A helical protein surface on which aliphatic side chains lie among glutamines and charged groups poses a mixed problem. A binder has to cover the nonpolar parts while giving any polar group it buries a substitute for water. Here that surface belongs to a DUF2383 domain-containing protein from Bradyrhizobium, and the binder is an antibody Fv. All structures and binding outcomes below come from computation, not measurement.

Target sequence: MNMHHRFETGRGRGGRESTVSKMLSDLILACQQIEADIATEEARVGIHDRSDARYPILARSLNERHANLKGTIATLKKRVAESSQHKMVTDAA

Starting design: VH: EVQLVESGGGLVQPGGSLRLSCAASGFTFSKSRMHWVRQAPGKGLEWVAYIVIDLDFESYADSVKGRFTISADTSKNTAYLQMNSLRAEDTAVYYCARQALLPGGGRGYLYIGYWGQGTLVTVSS VL: DIQMTQSPSSLSASVGDRVTITCRASQSIGNNLAWYQQKPGKAPKLLIYSASNLQSGVPSRFSGSRSGTDFTLTISSLQPEDFATYYCQQSGSLPTTFGQGTKVEIK

Predicted structure:
């Protein structure tokens, strides 16, 4: 995904919401890549149980990054939901 | 063995509601990425909705936004499609589907490797 | 949204013929293209992913290729069991979208 995207520059509120939604989609894809990298590292050493003392250090680091991205995704989803709730309240008035 | 069994299709009047279910087995449902894809009689495939269960992320086709809701209940290994404000153009066979994890190219793109049998939804007066 | 324009909408060919189906993306999608086969009354079946990778169990007479935003499914020697409708799908971004389909009929 090319983040240097002129179409999103100078847009109003709708453009900002579109930018956050694009960031969310990009993070969903990033999680997929990290999940694949974890699986590759686990396959390389033949250890899939994270509680195994021999579990690879790289896979542990990747699991931590995955958890951090999950938190970021949850935060962005909350921002998108709050924007929709504000719009719904305004329209109902 | 991966199994996806749809249910809940039927005849409904325009403006009505229907909930489709997709019972899943043979894989770790809570770590799955699931789709609904529909096909009107004699027509092509149309993607409807997507859920990433462990990330609680949902996405919809523009044609169904605001009317349809995809969800999952991990305690029942079941995905759902709640369809509200149904229209005649929603008449289709609805497929529940699981996103594929593919060797060499299965790194997080939207390839659909496992499909249920489909359930027919007819929206007619 | 990315539109997938598939051609032809239908074709007739004889057993043994080389069949080519084309799909064009409305913008760049890299190699994020899948091909599906659907027989009457059945769910679709994934044939090719990432533009050119054969799914397990798919006969080697099927192949896929890419030139820019143009993608091609080729059946090198058409068999009677290849009578079906074929769909392309852009698989790299949401909303994921399908071409309208190509019905392959045996003469």
């Amino acid at each position: 995904m090319n983040m240097h995207h002129r179409f999103e520059t100078g847009r109003g509120r709708g453009g900002r919401e579109s930018t956050v939604s694009k960031m969310l989609s990009d993070l969903i894809l990033a999680c997929q890549q990290i999940e694949a990298d974890i699986a590759t590292e686990e396959a390389r050493v033949g250890i899939h149980d994270r509680s195994d003392a021999r579990y690879p250090i790289l896979a542990r680091s990747l699991n931590e990054r995955h958890a951090n991205l999950k938190g970021t995704i949850a935060t962005l989803k909350k921002r998108v939901a709050e924007s929709s709730q504000h719009k719904m309240v305004t329209d109902a008035a | 063995e991966v199994q996806l069994v749809e249910s809940g299709g039927g005849l409904v009047q325009p403006g009505g509601s229907l909930r489709l279910s997709c019972a899943a087995s043979g894989f770790t449902f809570s770590k799955s990425r699931m789709h609904w894809v529909r096909q009107a009689p004699g027509k092509g495939l149309e993607w409807v909705a997507y859920i990433v269960i462990d990330l609680d992320f949902e996405s919809y086709a523009d044609s169904v936004k605001g009317r349809f809701t995809i969800s999952a209940d991990t305690s029942k290994n079941t995905a759902y499609l709640q369809m509200n404000s149904l229209r005649a153009e929603d008449t289709a066979v609805y497929y529940c589907a699981r996103q594929a994890l593919l060797p060499g190219g299965g790194r997080g793109y939207l390839y659909i490797g496992y499909w249920g049998q489909g359930t027919l939804v007819t929206v007619s007066s | 949204d990315i539109q997938m324009t598939q051609s032809p909408s239908s074709l007739s060919a004889s057993v043994g013929d080389r069949v080519t189906i084309t799909c064009r993306a409305s913008q760049s999608i890299g190699n994020n293209l899948a091909w599906y086969q659907q027989k009457p009354g059945k769910a679709p079946k994934l044939l090719i992913y990432s533009a050119s990778n054969l799914q397990s169990g798919v006969p080697s007479r099927f192949s896929g290729s890419r030139s820019g935003t143009d993608f091609t499914l080729t059946i090198s020697s058409l068999q009677p069991e290849d009578f079906a409708t074929y769909y392309c799908q852009q698989s790299g971004s949401l909303p994921t979208t399908f071409g309208q389909g190509t019905k392959v009929e045996i003469k």

Binder residues carry the label VH or VL, and unlabelled residues are the target's. Numbering is sequential along each chain and follows no antibody scheme. Each variant is made from the best design so far and compared with it.

VH F57D puts an aspartate in place of a CDR-H2 phenylalanine that rests against target L24 and I28. The variant is predicted to bind far worse, and VH F57 stays. No reliable pose emerges, so the new contacts are unknown. A carboxylate is probably a poor partner for these aliphatic side chains, since it covers little of them and is costly to strip of water.

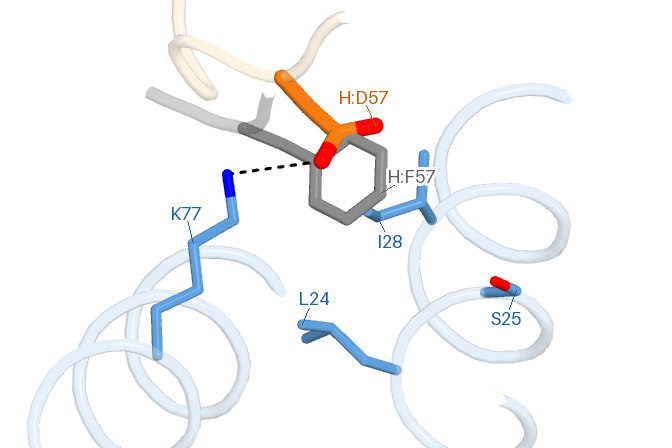
VH F57D beside target L24, S25, I28 and K77, with the old side chain in gray, the new one in orange and target residues in blue. Only one of the repeated predictions is pictured each time, with dashes for its possible hydrogen bonds; the text goes by what most predictions agree on, which may be fewer bonds.

In CDR-H1, VH R33 lies against Q32, hydrogen bonds to it and forms a salt bridge with E35. With VH R33F, predicted binding is far worse, so the arginine is retained. The complex cannot be modelled with confidence, but a phenyl ring offers neither a charge nor a hydrogen bond donor, which likely leaves this polar spot unsatisfied.

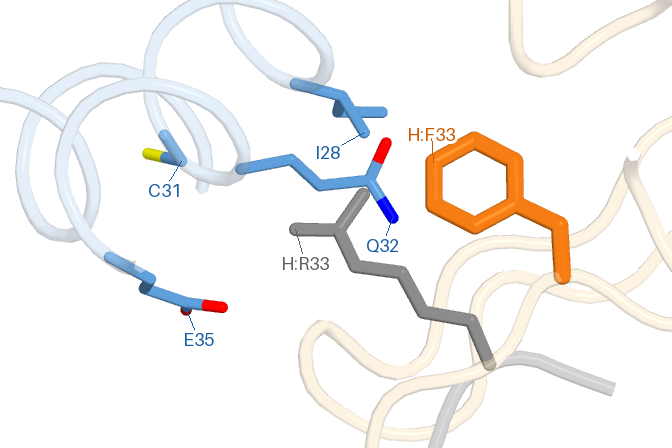
VH R33F with target I28, C31, Q32 and E35.

VH P103R changes a CDR-H3 proline that has no lasting contact with the target. This variant is predicted to bind better and becomes the best design so far. The arginine only grazes A36 and T40, too little to explain the gain. Removing the proline's constraint on the loop backbone may contribute.

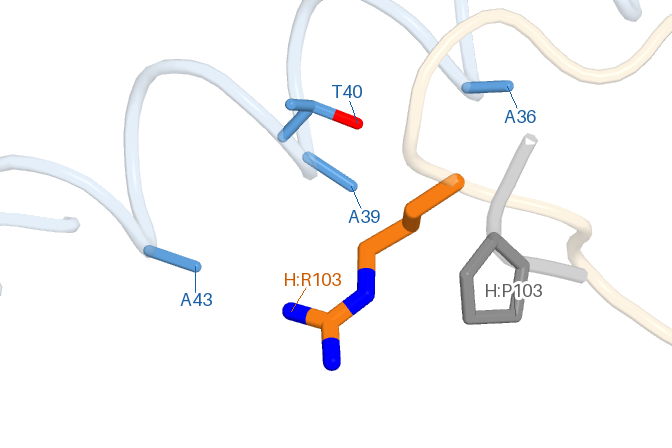
VH P103R near target A36, A39, T40 and A43, with the old binder laid onto the new pose.

VH D56W replaces a CDR-H2 aspartate that holds K77 through a salt bridge and a backbone hydrogen bond. The prediction is for far worse binding, and the mutation is dropped. There is no trustworthy pose to inspect. A bulky, uncharged indole may simply not fit where a small acid meets the lysine.

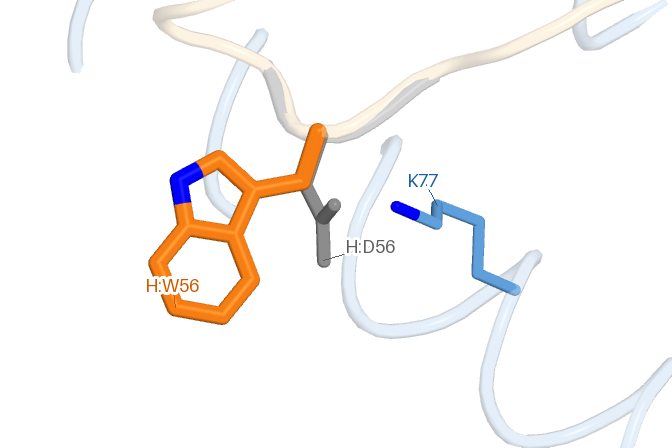
VH D56W with target K77.

VH L110Y/Y111A alters adjacent CDR-H3 residues, a leucine that sits against L29 and a tyrosine with no stable target contact. The pair is predicted to bind better, and both mutations are carried forward. In a shifted pose, VH Y110 lies against Q32 and A36, while VH A111 stays out of contact. VH R33 and VH Y50 pick up hydrogen bonds to Q32, and VH L101 reaches A39. Fuller engagement of Q32 is a plausible cause, although neither mutation can be credited alone.

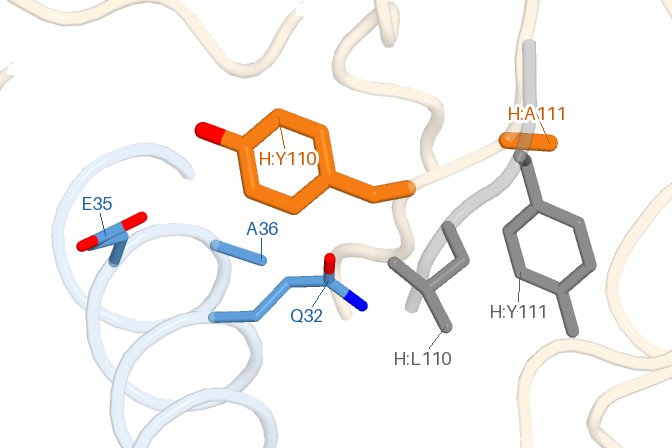
VH L110Y/Y111A with target Q32, E35 and A36, the old binder superimposed on the new pose.

VH R107P/Y110D replaces that new tyrosine on Q32 and A36, along with an arginine that touches Q33 and pairs with the charge of D37. Binding is predicted to be worse, and neither mutation is kept. VH P107 makes no lasting contact, and VH D110 hydrogen bonds to Q32. As the pose shifts, VH L55 reaches I73, but VH Y50 loses its bond to Q32 and VH G108 its backbone bonds to Q33 and T40. The lost salt bridge, a stiffer loop or an added acid near an acidic surface could each be responsible.

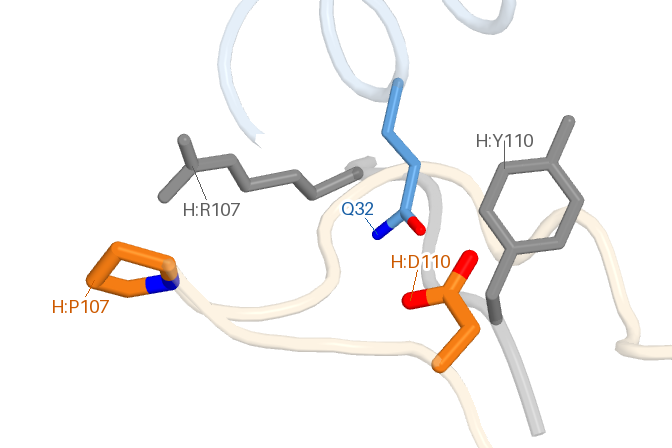
VH R107P/Y110D with target Q32, the old binder overlaid on the new pose.

VH L101V shortens a CDR-H3 leucine that covers A36 and A39. The variant is predicted to bind about as well, and the leucine stays. Valine reaches the same alanines. Nearby, VH Y110 leaves A36 and gains a hydrogen bond to Q32, while VH R33 loses its own. The position seems to tolerate a smaller aliphatic group.

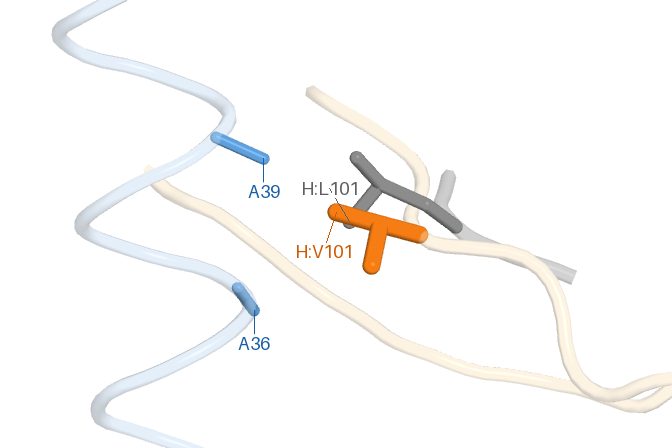
VH L101V with target A36 and A39.

In CDR-L3, VL L94 lies across S25, I28 and L29. VL L94R gives worse predicted binding and is set aside. The arginine touches S25 and hydrogen bonds to it, but no longer covers I28 or L29. The pose shifts, breaking the salt bridge from VH R107 to D37 and bringing VH K31 near the like charge of target R50. A polar contact with serine apparently does not repay the lost hydrophobic cover.

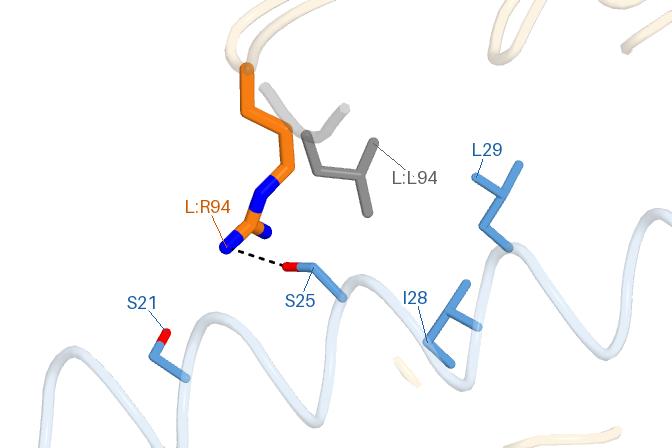
VL L94R with target S21, S25, I28 and L29.

VH L55F/Y110H changes the CDR-H2 leucine nestled among I28, C31 and K70, together with the tyrosine on Q32 and A36. The result is far worse predicted binding, so both are discarded. VH F55 keeps the leucine's partners and adds H66, I73 and a backbone bond to K77, whereas VH H110 only brushes L29 and Q32. In the shifted pose, Q32 loses its hydrogen bonds from VH R33 and VH Y50, and K77 its salt bridge with VH D56. The larger ring may displace the binder, or histidine may support Q32 poorly. A residue can gain contacts while the interface as a whole suffers.

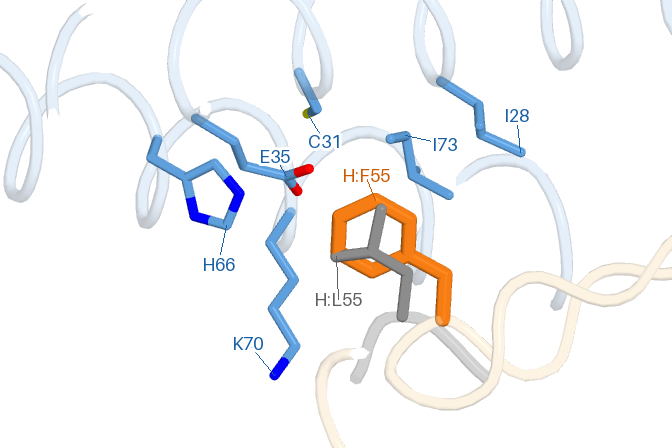
VH L55F among target I28, C31, E35, H66, K70 and I73.

VH G106N adds a side chain to a CDR-H3 glycine that just skims T40. Predicted binding is essentially unchanged, and the glycine remains. The asparagine has the same marginal contact with T40, which suggests that its amide finds no partner at this edge of the site.

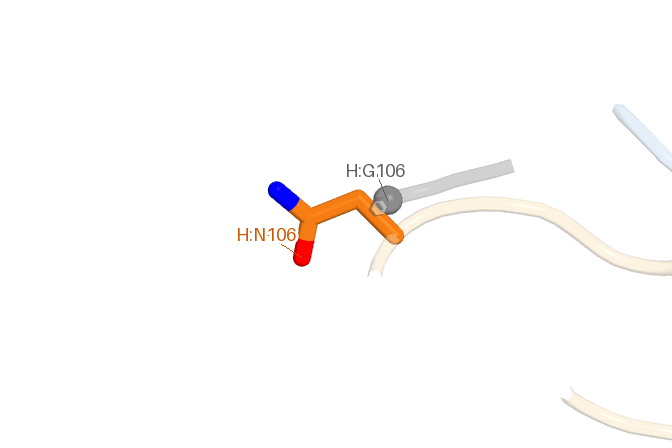
VH G106N, with no target residue close enough to be drawn.

VH R33T removes the arginine that now hydrogen bonds to the backbone of I28, besides engaging Q32 and E35. It is predicted to bind worse and is not adopted. Threonine still hydrogen bonds to Q32, but the links to E35 and I28 are gone, as is the bond from VH Q99 to Q32. A small polar residue seems to do part of a job that phenylalanine cannot, while the whole job probably takes arginine's reach and charge.

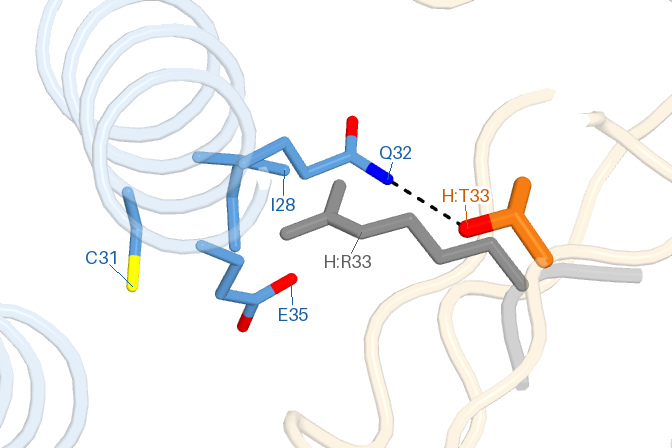
VH R33T with target I28, C31, Q32 and E35.

VH D56E lengthens by a methylene the acid that pairs with K77. The variant is expected to bind much as before, and aspartate is kept. Glutamate preserves the backbone hydrogen bond to K77 but not the salt bridge. That bridge therefore looks dispensable, and tryptophan's effect here more likely reflects its bulk or nonpolar character.

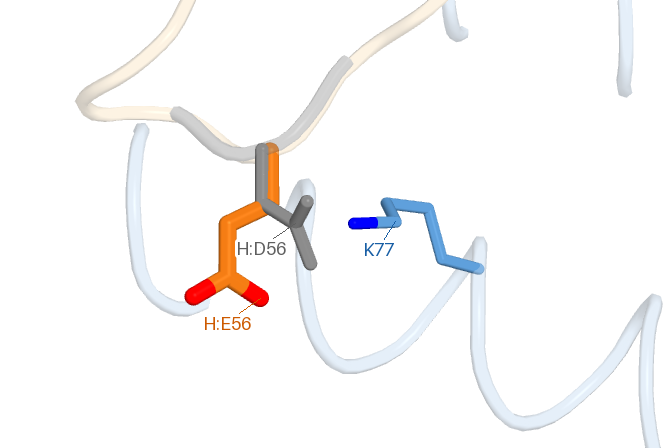
VH D56E with target K77.

VH D54E/R107S combines mutations in CDR-H2 and CDR-H3. VH D54 has a salt bridge and a backbone hydrogen bond with K70, though it sits near the like charge of E35, and VH R107 contacts Q33 and D37. Together they are predicted to make binding worse, and neither is retained. VH E54 loses K70 yet remains near E35, while VH S107 has no steady partner. The pose shifts as well, taking VH Y50's hydrogen bond away from Q32. Losing either charge pair could account for the decline.

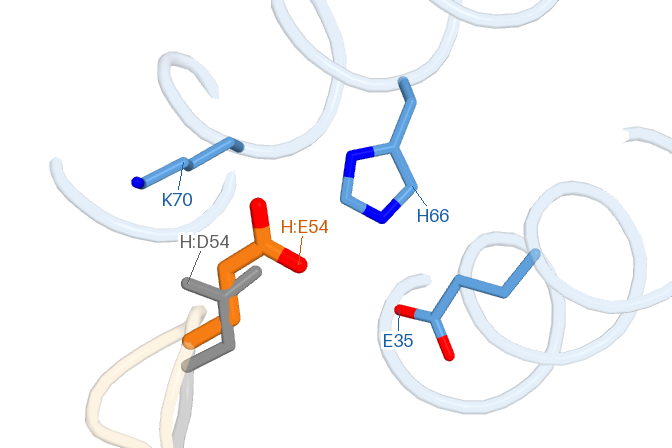
VH D54E with target E35, H66 and K70.

VH V52I enlarges a CDR-H2 valine that scarcely reaches I28. Modelled binding is worse, so valine stays. The isoleucine does settle against I28, but VH L55 and VH R33 lose their contacts with that residue, and VH Y50 loses its bond to Q32. New hydrogen bonds form elsewhere, to K77 and E35. The extra methyl group probably crowds neighbours that were already well placed.

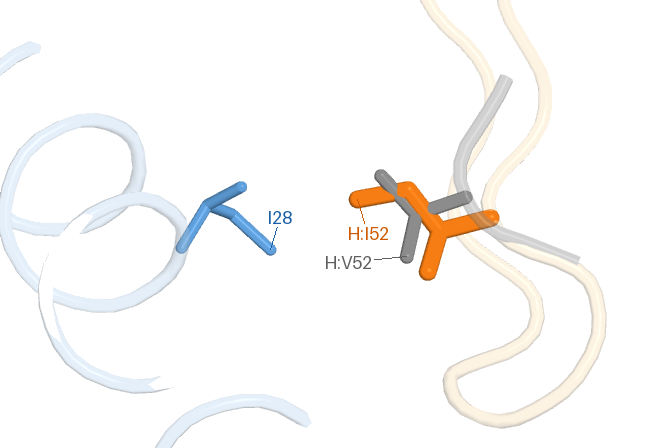
VH V52I with target I28.

VH L55R/R103K puts a charge in place of the leucine on I28, C31 and K70, and exchanges an arginine in light contact with A39, T40 and A43. This variant is predicted to bind far worse and is dropped. The binder adopts a different pose, in which VH R55 forms salt bridges with E35 and E42 and leans on I38, while VH K103 has no stable contact. The leucine's niche probably cannot house a long, charged side chain, although the lysine's share is not separated out.

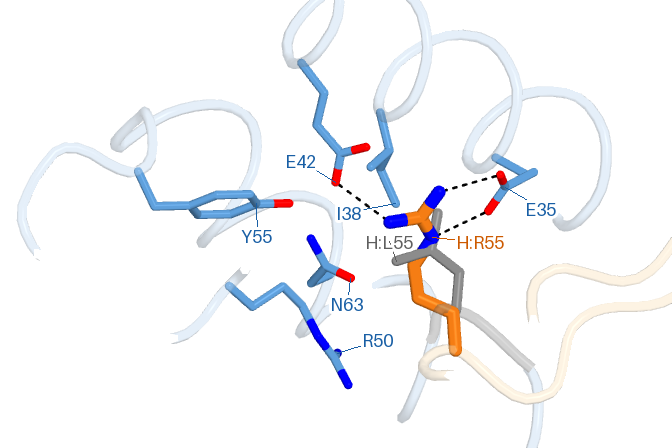
VH L55R with target E35, I38, E42, R50, Y55 and N63, the old binder laid onto the new pose.

VH D54Y/L101I replaces the aspartate paired with K70 and the leucine over A36 and A39. Predicted binding comes out worse, and the best design so far stands. VH Y54 touches E35 and H66 and hydrogen bonds to E35, but gives up K70. VH I101 keeps both alanines, and VH R33 loses its hydrogen bond to Q32. Since valine is tolerated at VH position 101, the loss of K70 is the likelier cause, though no variant isolates it.

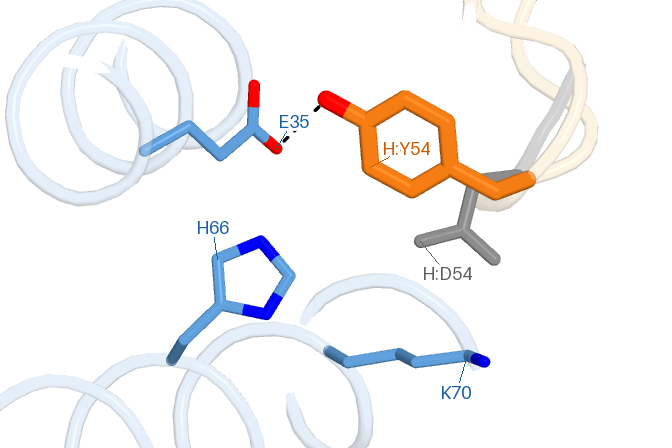
VH D54Y with target E35, H66 and K70.

VH G108F places an aromatic ring on a CDR-H3 glycine that makes backbone hydrogen bonds to Q33 and T40. The variant is predicted to bind better, and the mutation is kept. The phenylalanine spreads over A39, T40 and A43 and retains the backbone bond to T40. VH R107 now touches T40 and VH Y110 hydrogen bonds to E35, while some contacts lapse, including that of VH L101 with A39. The small side chains on this stretch of helix likely leave a shallow surface that a ring can cover.

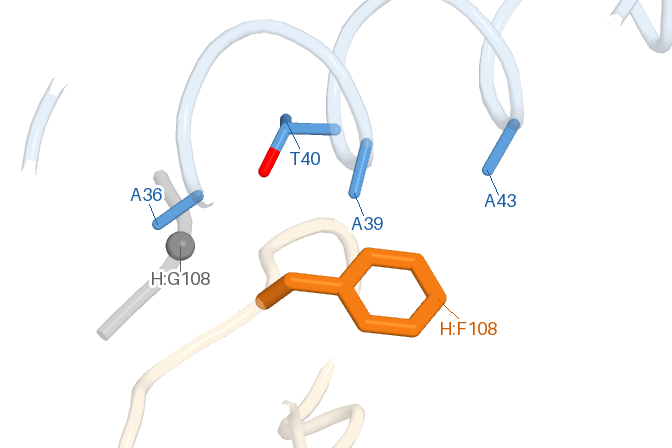
VH G108F with target A36, A39, T40 and A43.

The best design overall carries VH P103R/G108F/L110Y/Y111A, with VL unchanged. It is predicted to bind far better than the starting design, and its interface is modelled with confidence.

Final design: VH: EVQLVESGGGLVQPGGSLRLSCAASGFTFSKSRMHWVRQAPGKGLEWVAYIVIDLDFESYADSVKGRFTISADTSKNTAYLQMNSLRAEDTAVYYCARQALLRGGGRFYYAIGYWGQGTLVTVSS VL: DIQMTQSPSSLSASVGDRVTITCRASQSIGNNLAWYQQKPGKAPKLLIYSASNLQSGVPSRFSGSRSGTDFTLTISSLQPEDFATYYCQQSGSLPTTFGQGTKVEIK

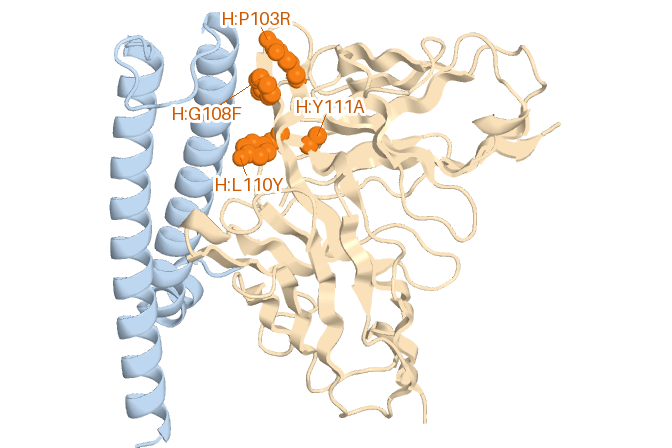
The whole final complex, with the target in pale blue, the binder in pale orange and the side chains that differ from the start as orange spheres.

The predictions favor a binder that meets the polar centre of this site with polar groups and covers both flanks with nonpolar ones. At the centre, target Q32 takes hydrogen bonds from VH R33, VH Y50 and VH Q99, and E35 pairs with VH R33, where arginine is preferred to either replacement tried. VH Y110, introduced together with VH A111, lies against both of these target residues.

On the flank around I28, the preference is for aromatic VH F57, leucines at VH L55 and VL L94, and a compact VH V52. On the flank from A36 to A43, it is for an aliphatic residue at VH position 101 and a ring at VH position 108. Arginine is favored over proline at VH position 103, for reasons the contacts leave open. At the rim, the favored designs set VH D54 against K70, VH R107 against D37, and either acid at VH position 56 near K77, though the evidence for VH D54 and VH R107 comes only from paired mutations.

The predictions argue against putting charges on the I28 patch, replacing the partners of E35, K70 or K77 with aromatic rings, and enlarging residues where CDR-H2 already fits closely. Added bulk is favored where the target leaves room for it, over A39, T40 and A43.